Designing a minibinder against a bacterial DUF1122 protein

The target is a bacterial protein containing a DUF1122 domain, and the sequence used may cover just one domain of it.

Target: MRLSKTTIDDLRSRLREGTEWGEGRFYAVKVKVGRFAEEEDFVMVLEDKHILTVKLFYGREPYWKPWAELFDIDTSFFESPAEDWLYRLLSDRFDRLFVEYYTDPKTMWELKKGVPVEETRLGKKLRDLGYVRFRDWYIPEGGREGGYKIQAER

The binder is an 86-residue design with a leading loop and two helices.

Starting design: GLVPMPKGGGTKAERKAERLLYISFLQDHIRATEKAIPRYKKVHKEYIKASKDPKKARRIAKAHLKRMKATLKELKKMLAEAKAAE

The predicted pose of the binder on its target:
Amino acid sequence: MRLSKTTIDDLRSRLREGTEWGEGRFYAVKVKVGRFAEEEDFVMVLEDKHILTVKLFYGREPYWKPWAELFDIDTSFFESPAEDWLYRLLSDRFDRLFVEYYTDPKTMWELKKGVPVEETRLGKKLRDLGYVRFRDWYIPEGGREGGYKIQAER
Amino acid sequence: GLVPMPKGGGTKAERKAERLLYISFLQDHIRATEKAIPRYKKVHKEYIKASKDPKKARRIAKAHLKRMKATLKELKKMLAEAKAAE
């Protein structure tokens, strides 16, 4: 089911407004508008430093469920207040979330050692937000989509 | 952040197994970083196009790419050190 226009507009507004992170502001800059109305890309910055890229898919009737994907993540994002703020913001709107984790050293090492996804540092945060099904997309040679992503659903 | 090689306790066999797992972990991190560099360059081009100050945006993106390449170099050094300890 596609997200409503009201939900999408509110999300855009909150991403643009951003949140405080230390002495700076963490916020979104829209960077790519594909040919599909259902997708948007943002670069999230702290002041002018690229922190991560966010891809939003708003859904397409009748079959394509909304999702958000976080990737190209600077290691400073993990365990920061920006991480909690962004996960909450997205969890309020998306039942499916993907987070690239290879620059999260604790989560990356935990997964390598066989810790269940929902018990890792990153997984616990998403579980606390109400996600209940977790998958590790460990596909080192996965085409343009790549691997090293946690998928969380509810 | 970079993960240093574990200072294992336990048996000799357990320490070797953890070291081999760490080597695999470093190889994964290196592969992921190498794959991310061209993807980041694509996103960076879009960021410069969207920026009100493209000169500043180019400088920031160049610095980020330089940090990624430095991280890659350090990971490769750590991998070589971990393999030499075998």

The site on the target runs from a helical patch around M108, W109 and K112, past Y102 and Y148, to the acidic D72 and E100 and a strand surface bearing V29, V43, V45 and H50. Every structure and binding outcome described here is computed rather than measured. Each variant is compared with the template, the best design so far, and its changes carry forward only if it takes the template's place.

What does L21E do in the binder's first helix?

Prediction: The variant is expected to be a weaker binder. Leucine rests against the target's W109, K112 and K113. Glutamate keeps only a salt bridge to K113, which the binder's E18 now also reaches. Exposed charge pairs probably fail to repay the lost nonpolar contact.

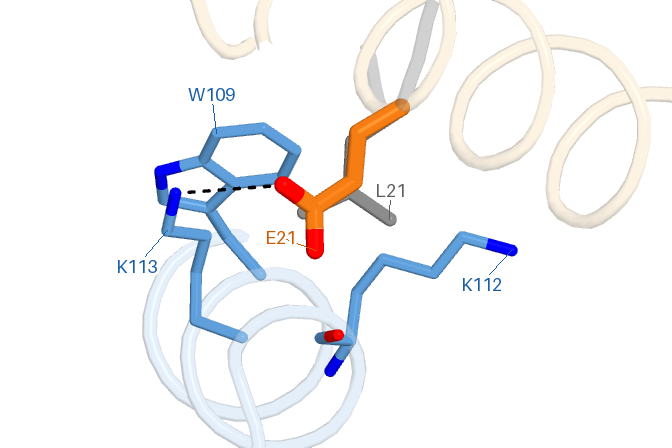
L21E beside the target's W109, K112 and K113, with the old side chain gray, the new one orange and target residues blue. Only one of the repeated predictions is pictured each time, with dashes for its possible hydrogen bonds; only those that persist from model to model count as bonds in the text.

How does A36V, midway along that helix, fare?

Prediction: The modelled interface deteriorates. Alanine only grazes the target's D72 and Y102, whereas valine leans on Y102. The binder's V3 and H29 gain contact with the target's W109 and M108, while its G1 loses a backbone hydrogen bond to the target's T75. The contacts give no clear cause, though valine is less suited to helices than alanine.

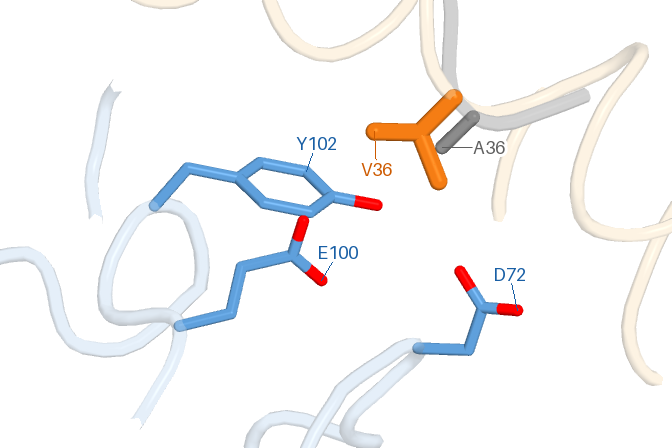
A36V with the target's D72, E100 and Y102.

What about F25R+Y40F, at two aromatic positions in the first helix?

Prediction: This variant is far inferior by the score, and it cannot be placed reliably on the target. In the template, F25 lies against the target's M108, W109 and K112, and Y40 against its H50. Putting a positive charge on a largely nonpolar patch beside a lysine is a plausible cause, but the two changes are not separated.

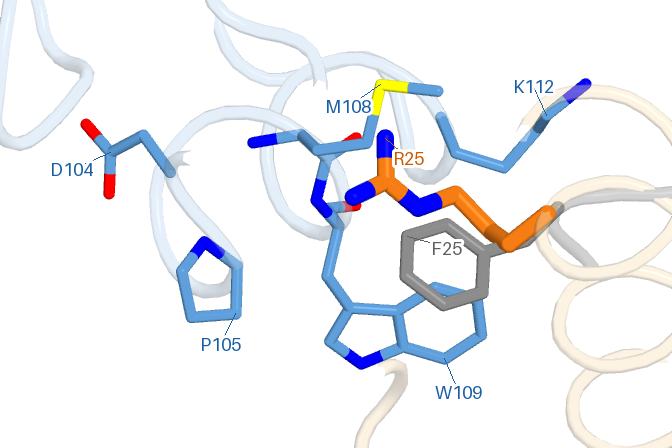
F25R laid onto the earlier design's pose, with the target's M108, W109 and K112.

How does I60V in the second helix compare?

Prediction: The modelled interface is about as good as before. Valine touches the target's D48 and K49 just as isoleucine does, although the binder's Y47 slips away from the target's V31. The extra carbon of isoleucine seems to contribute little.

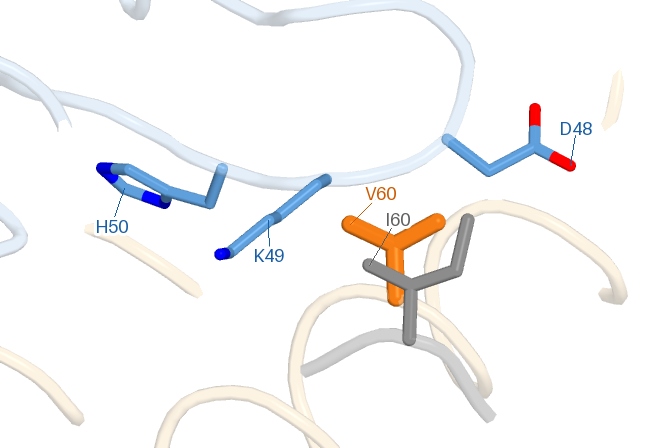
I60V beside the target's D48, K49 and H50.

What happens with Y40K+H64N, one change in each helix?

Prediction: The pair comes out ahead in the prediction and becomes the template. Both old rings rest on the target's H50. Lysine keeps that contact and reaches the target's D72, hydrogen bonding to its backbone. Asparagine bonds to the backbone of H50, and the binder's H44 gains a hydrogen bond to H50 too. Polar partners may suit this area better than the rings, though neither change can be credited alone.

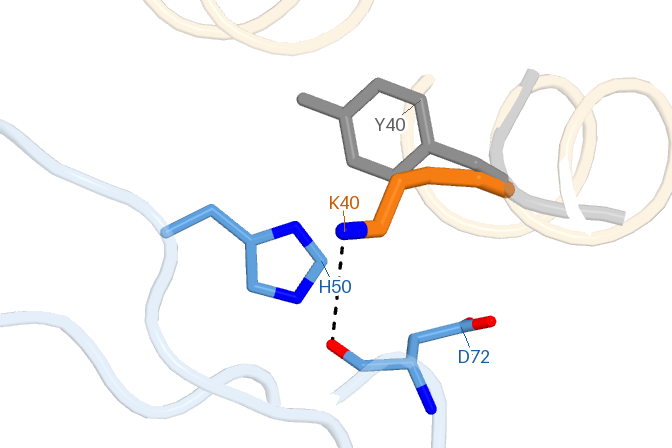
Y40K with the target's H50 and D72.

What is the effect of D28F+N64S, in the first and second helices?

Prediction: The variant finishes roughly level with the template. Aspartate forms a salt bridge with the target's K112 and hydrogen bonds with its Y138 and Y148. Phenylalanine instead settles against the target's Y101 and M108. Serine gives up the backbone bond to the target's H50, and the binder's K40 loses its bond to the target's D72. New nonpolar contact may offset these polar losses.

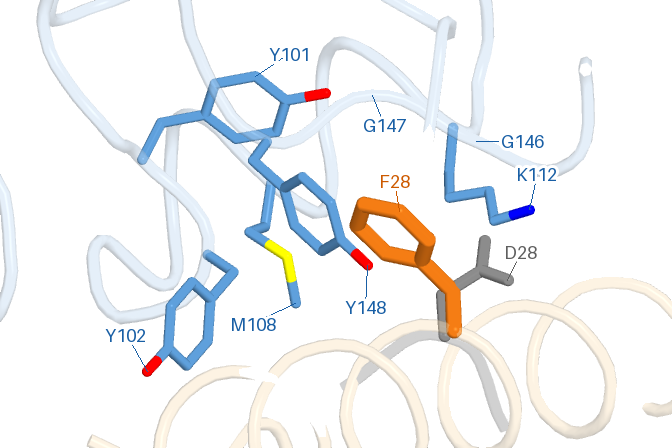
D28F among the target's Y101, M108, K112 and Y148.

How does P6D+D28P, in the leading loop and first helix, turn out?

Prediction: It is expected to be a much weaker binder. Aspartate at 6 abandons proline's contact with the target's W109. Proline at 28 touches the target's Y148 but loses the salt bridge and hydrogen bonds, and the binder's L21 and F25 leave the target's K112. Since the variant with F28 tolerates losing those bonds, a helix distorted by proline is a likelier explanation, although P6D may contribute.

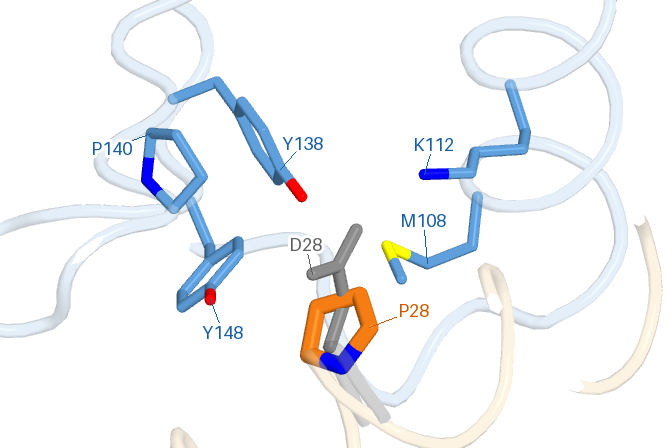
D28P near the target's K112, Y138 and Y148.

What does S24Y+R39K do along the first helix?

Prediction: The variant falls far behind, with no dependable binding arrangement. The template's S24 hydrogen bonds to the target's K112, while R39 lies against its F71 and forms salt bridges with its D72 and E100. Tyrosine may be too bulky, or lysine may fail to span the acids as arginine's broad tip does. Either could be responsible.

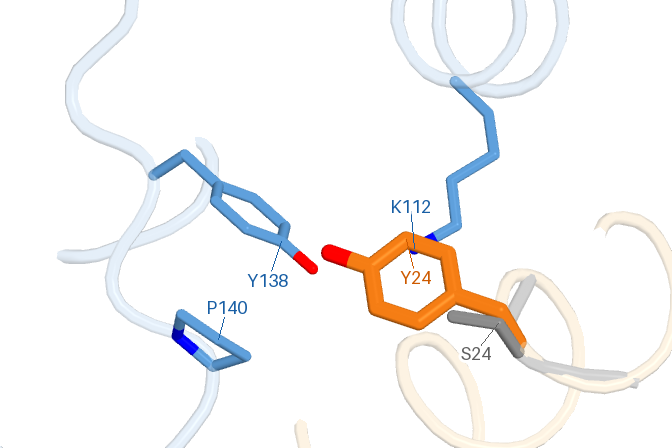
S24Y laid onto the earlier design's pose, with the target's K112, Y138 and P140.

And V43I, later in the binder's first helix?

Prediction: This change is expected to help, and it joins the template. Valine touches the target's T53, and isoleucine keeps that contact while extending to the target's V33. The binder's N64 also settles against the target's H50, though its K40 loses the backbone bond to the target's D72. The added carbon probably fills space over the strands more fully.

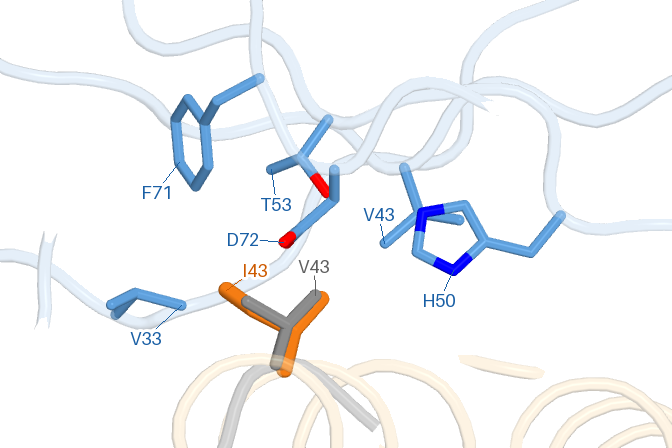
V43I with the target's V33, H50 and T53.

What follows from F25Y+L75A, in the first and second helices?

Prediction: The modelled interface improves, so both changes enter the template. Tyrosine retains phenylalanine's contacts with the target's M108, W109 and K112, and position 75 has no lasting contact before or after. The binder's V3, R39 and I43 gain contact with the target's W109, D72 and H50 respectively, while its N64 and R67 loosen from the target's H50 and K49. These scattered shifts do not show which change helps.

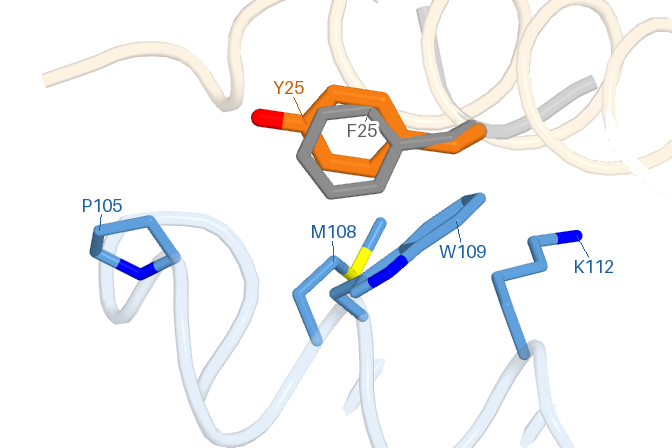
F25Y against the target's P105, M108, W109 and K112.

How does R31H+Y47V in the first helix fare?

Prediction: The score is essentially unchanged. Histidine preserves arginine's backbone hydrogen bond to the target's P140 but drops the salt bridge to its E141. Tyrosine covers the target's V29, V43, V45 and D48 and bonds to the D48 backbone, whereas valine touches only V45 and D48. A smaller nonpolar side chain apparently suffices, perhaps aided by a new hydrogen bond from the binder's K40 to the target's H50.

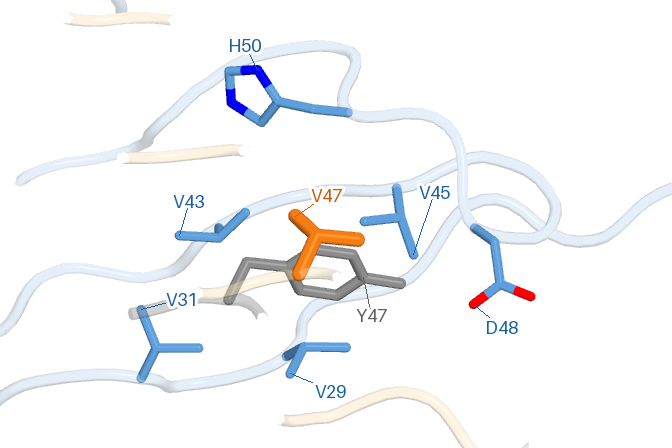
Y47V with the target's V29, V43, V45 and D48.

What about L21Y+R39D, also in the first helix?

Prediction: The pair is expected to hurt greatly, and the model finds no trustworthy placement. The template's L21 touches the target's W109, and R39 pairs with its D72 and E100. Aspartate would face those acids with a like charge, which is the likely problem, although the larger ring at 21 could add to it.

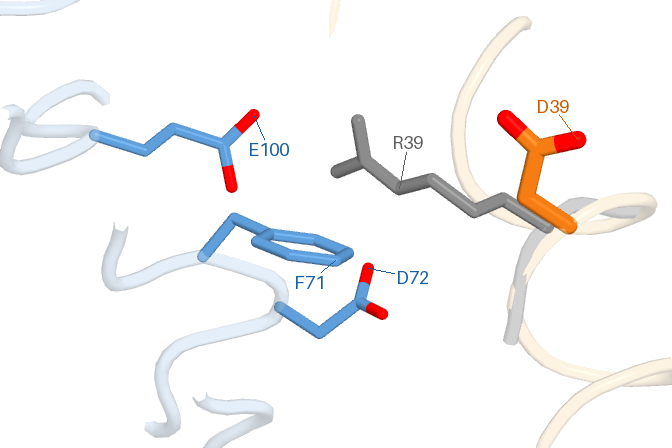
R39D laid onto the earlier design's pose, with the target's F71, D72 and E100.

What comes of Y47Q+S51Y, in the first helix and the loop after it?

Prediction: The variant is markedly inferior by the score. Of tyrosine's partners on the target, glutamine keeps only V43. The new Y51 reaches the target's V29, where serine made no stable contact, but the binder's I43 leaves the target's H50. A polar amide probably covers the valines poorly, though the added ring may also disturb the fit.

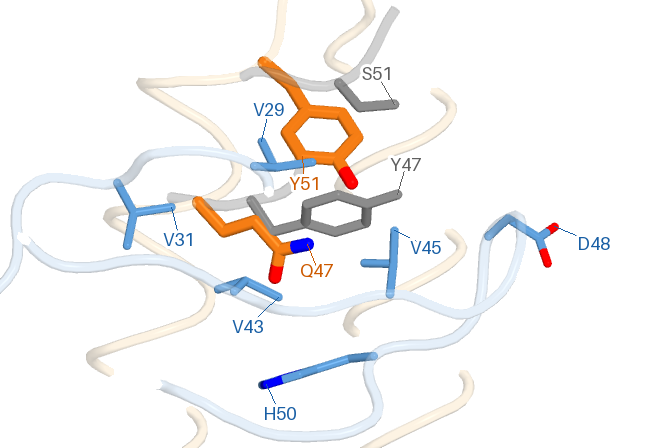
Y47Q+S51Y near the target's V29, V43, V45 and D48.

How does Y47E+I60Y, one change in each helix, compare?

Prediction: The modelled interface deteriorates sharply. Glutamate leaves the target's valines and D48 for its H50, from which the binder's H44 withdraws. Tyrosine at 60 touches the target's D48 but no longer its K49. An acid seems ill suited to a nonpolar patch bordered by D48, in keeping with the glutamine variant, but neither variant isolates position 47.

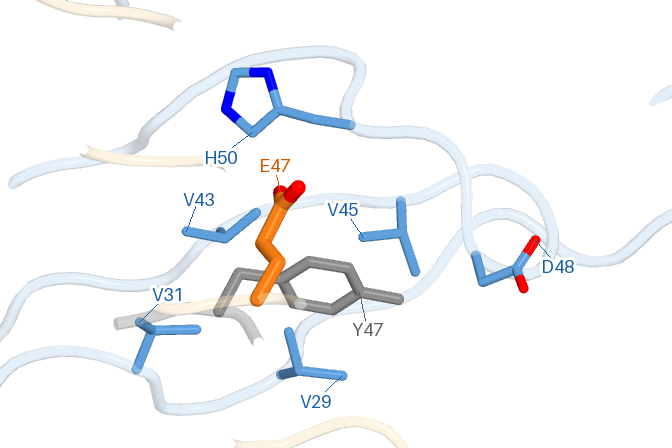
Y47E with the target's V29, V43, V45, D48 and H50.

What does I43N+E46I do near the end of the first helix?

Prediction: It comes out behind in the prediction. Asparagine trades isoleucine's contact with the target's H50 for a hydrogen bond to its D72, and the binder's H44 loses its bond to H50. Position 46 touches the target's V31 either way. Given the gain from V43I, reduced nonpolar bulk at 43 is the likelier cause.

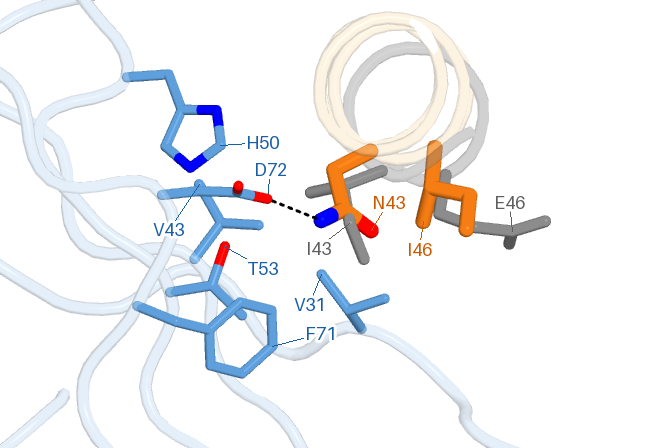
I43N+E46I with the target's V31, H50 and D72.

What happens with P6I+I60S, in the leading loop and second helix?

Prediction: Binding is expected to stay about the same. Isoleucine at 6 loses proline's contact with the target's W109. Serine at 60 leaves the target's K49 but hydrogen bonds to the backbone of its D48. The binder's K56 loses its salt bridge to D48, while its R31 and N64 gain hydrogen bonds to the target's Y148 and H50. The gains and losses appear to cancel.

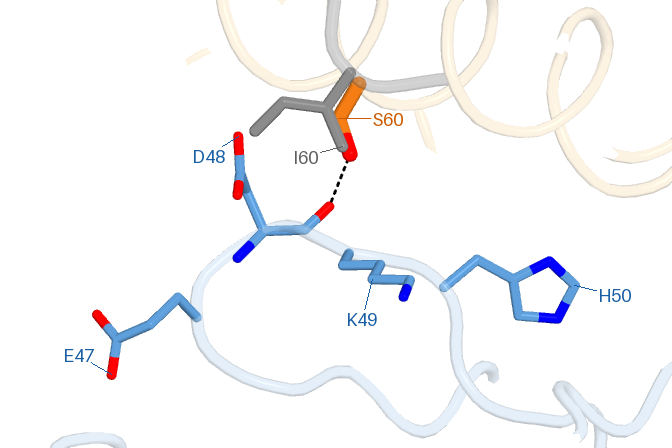
I60S beside the target's D48, K49 and H50.

How does H29F+E46Y in the first helix turn out?

Prediction: The variant is neither ahead nor behind. Phenylalanine keeps histidine's contact with the target's Y102 and adds its T103, and tyrosine keeps glutamate's contact with the target's V31 and adds its K32. Meanwhile the binder's I43 and H44 loosen from the target's H50, which may offset the wider reach of the rings.

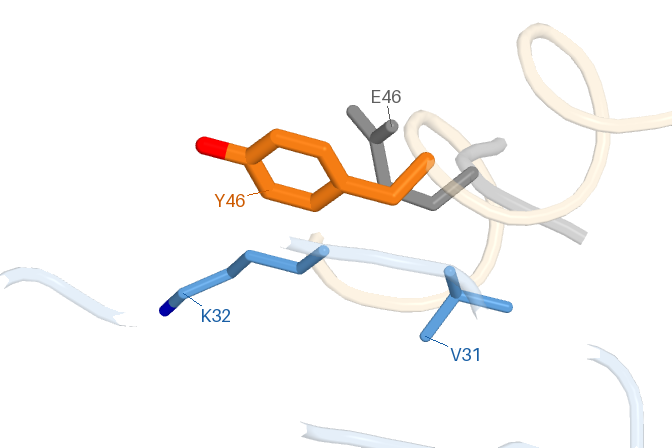
E46Y with the target's V31 and K32.

The best design overall carries F25Y+Y40K+V43I+H64N+L75A. It is predicted to be a much stronger binder than the starting design, and its interface is modelled with confidence.

Final design: GLVPMPKGGGTKAERKAERLLYISYLQDHIRATEKAIPRKKKIHKEYIKASKDPKKARRIAKANLKRMKATLKEAKKMLAEAKAAE

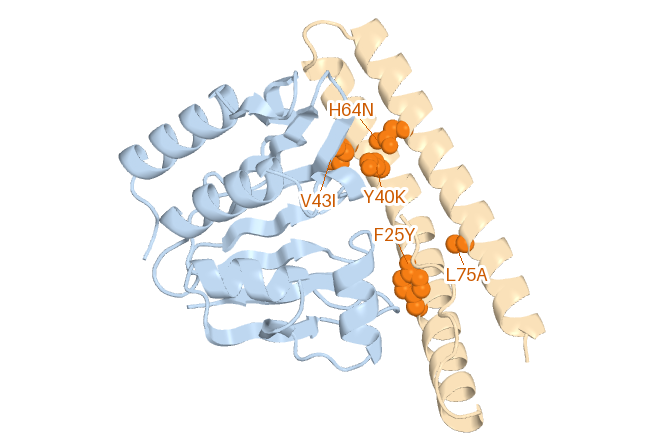
The final complex, with the target pale blue, the binder pale orange and side chains that differ from the start as orange spheres.

The predictions favor an interface carried mainly by the binder's first helix. Against the target's M108, W109 and K112, they favor leucine at 21 and an aromatic ring at 25, with serine at 24 bonding to K112. Alanine suits 36, and arginine at 39 complements the target's D72 and E100. Over the target's strands, they favor isoleucine at 43 and tyrosine or valine at 47, with lysine at 40 and asparagine at 64 as a pair near the target's H50. Positions 29, 31 and 46 appear more tolerant, 28 accepts aspartate or phenylalanine, and 60 accepts smaller side chains.

The predictions argue against glutamate at 21 and valine at 36. With less certainty, because these changes come in pairs, they also disfavor tyrosine at 24, arginine at 25, proline at 28, replacing arginine at 39, asparagine at 43, and glutamine or glutamate at 47.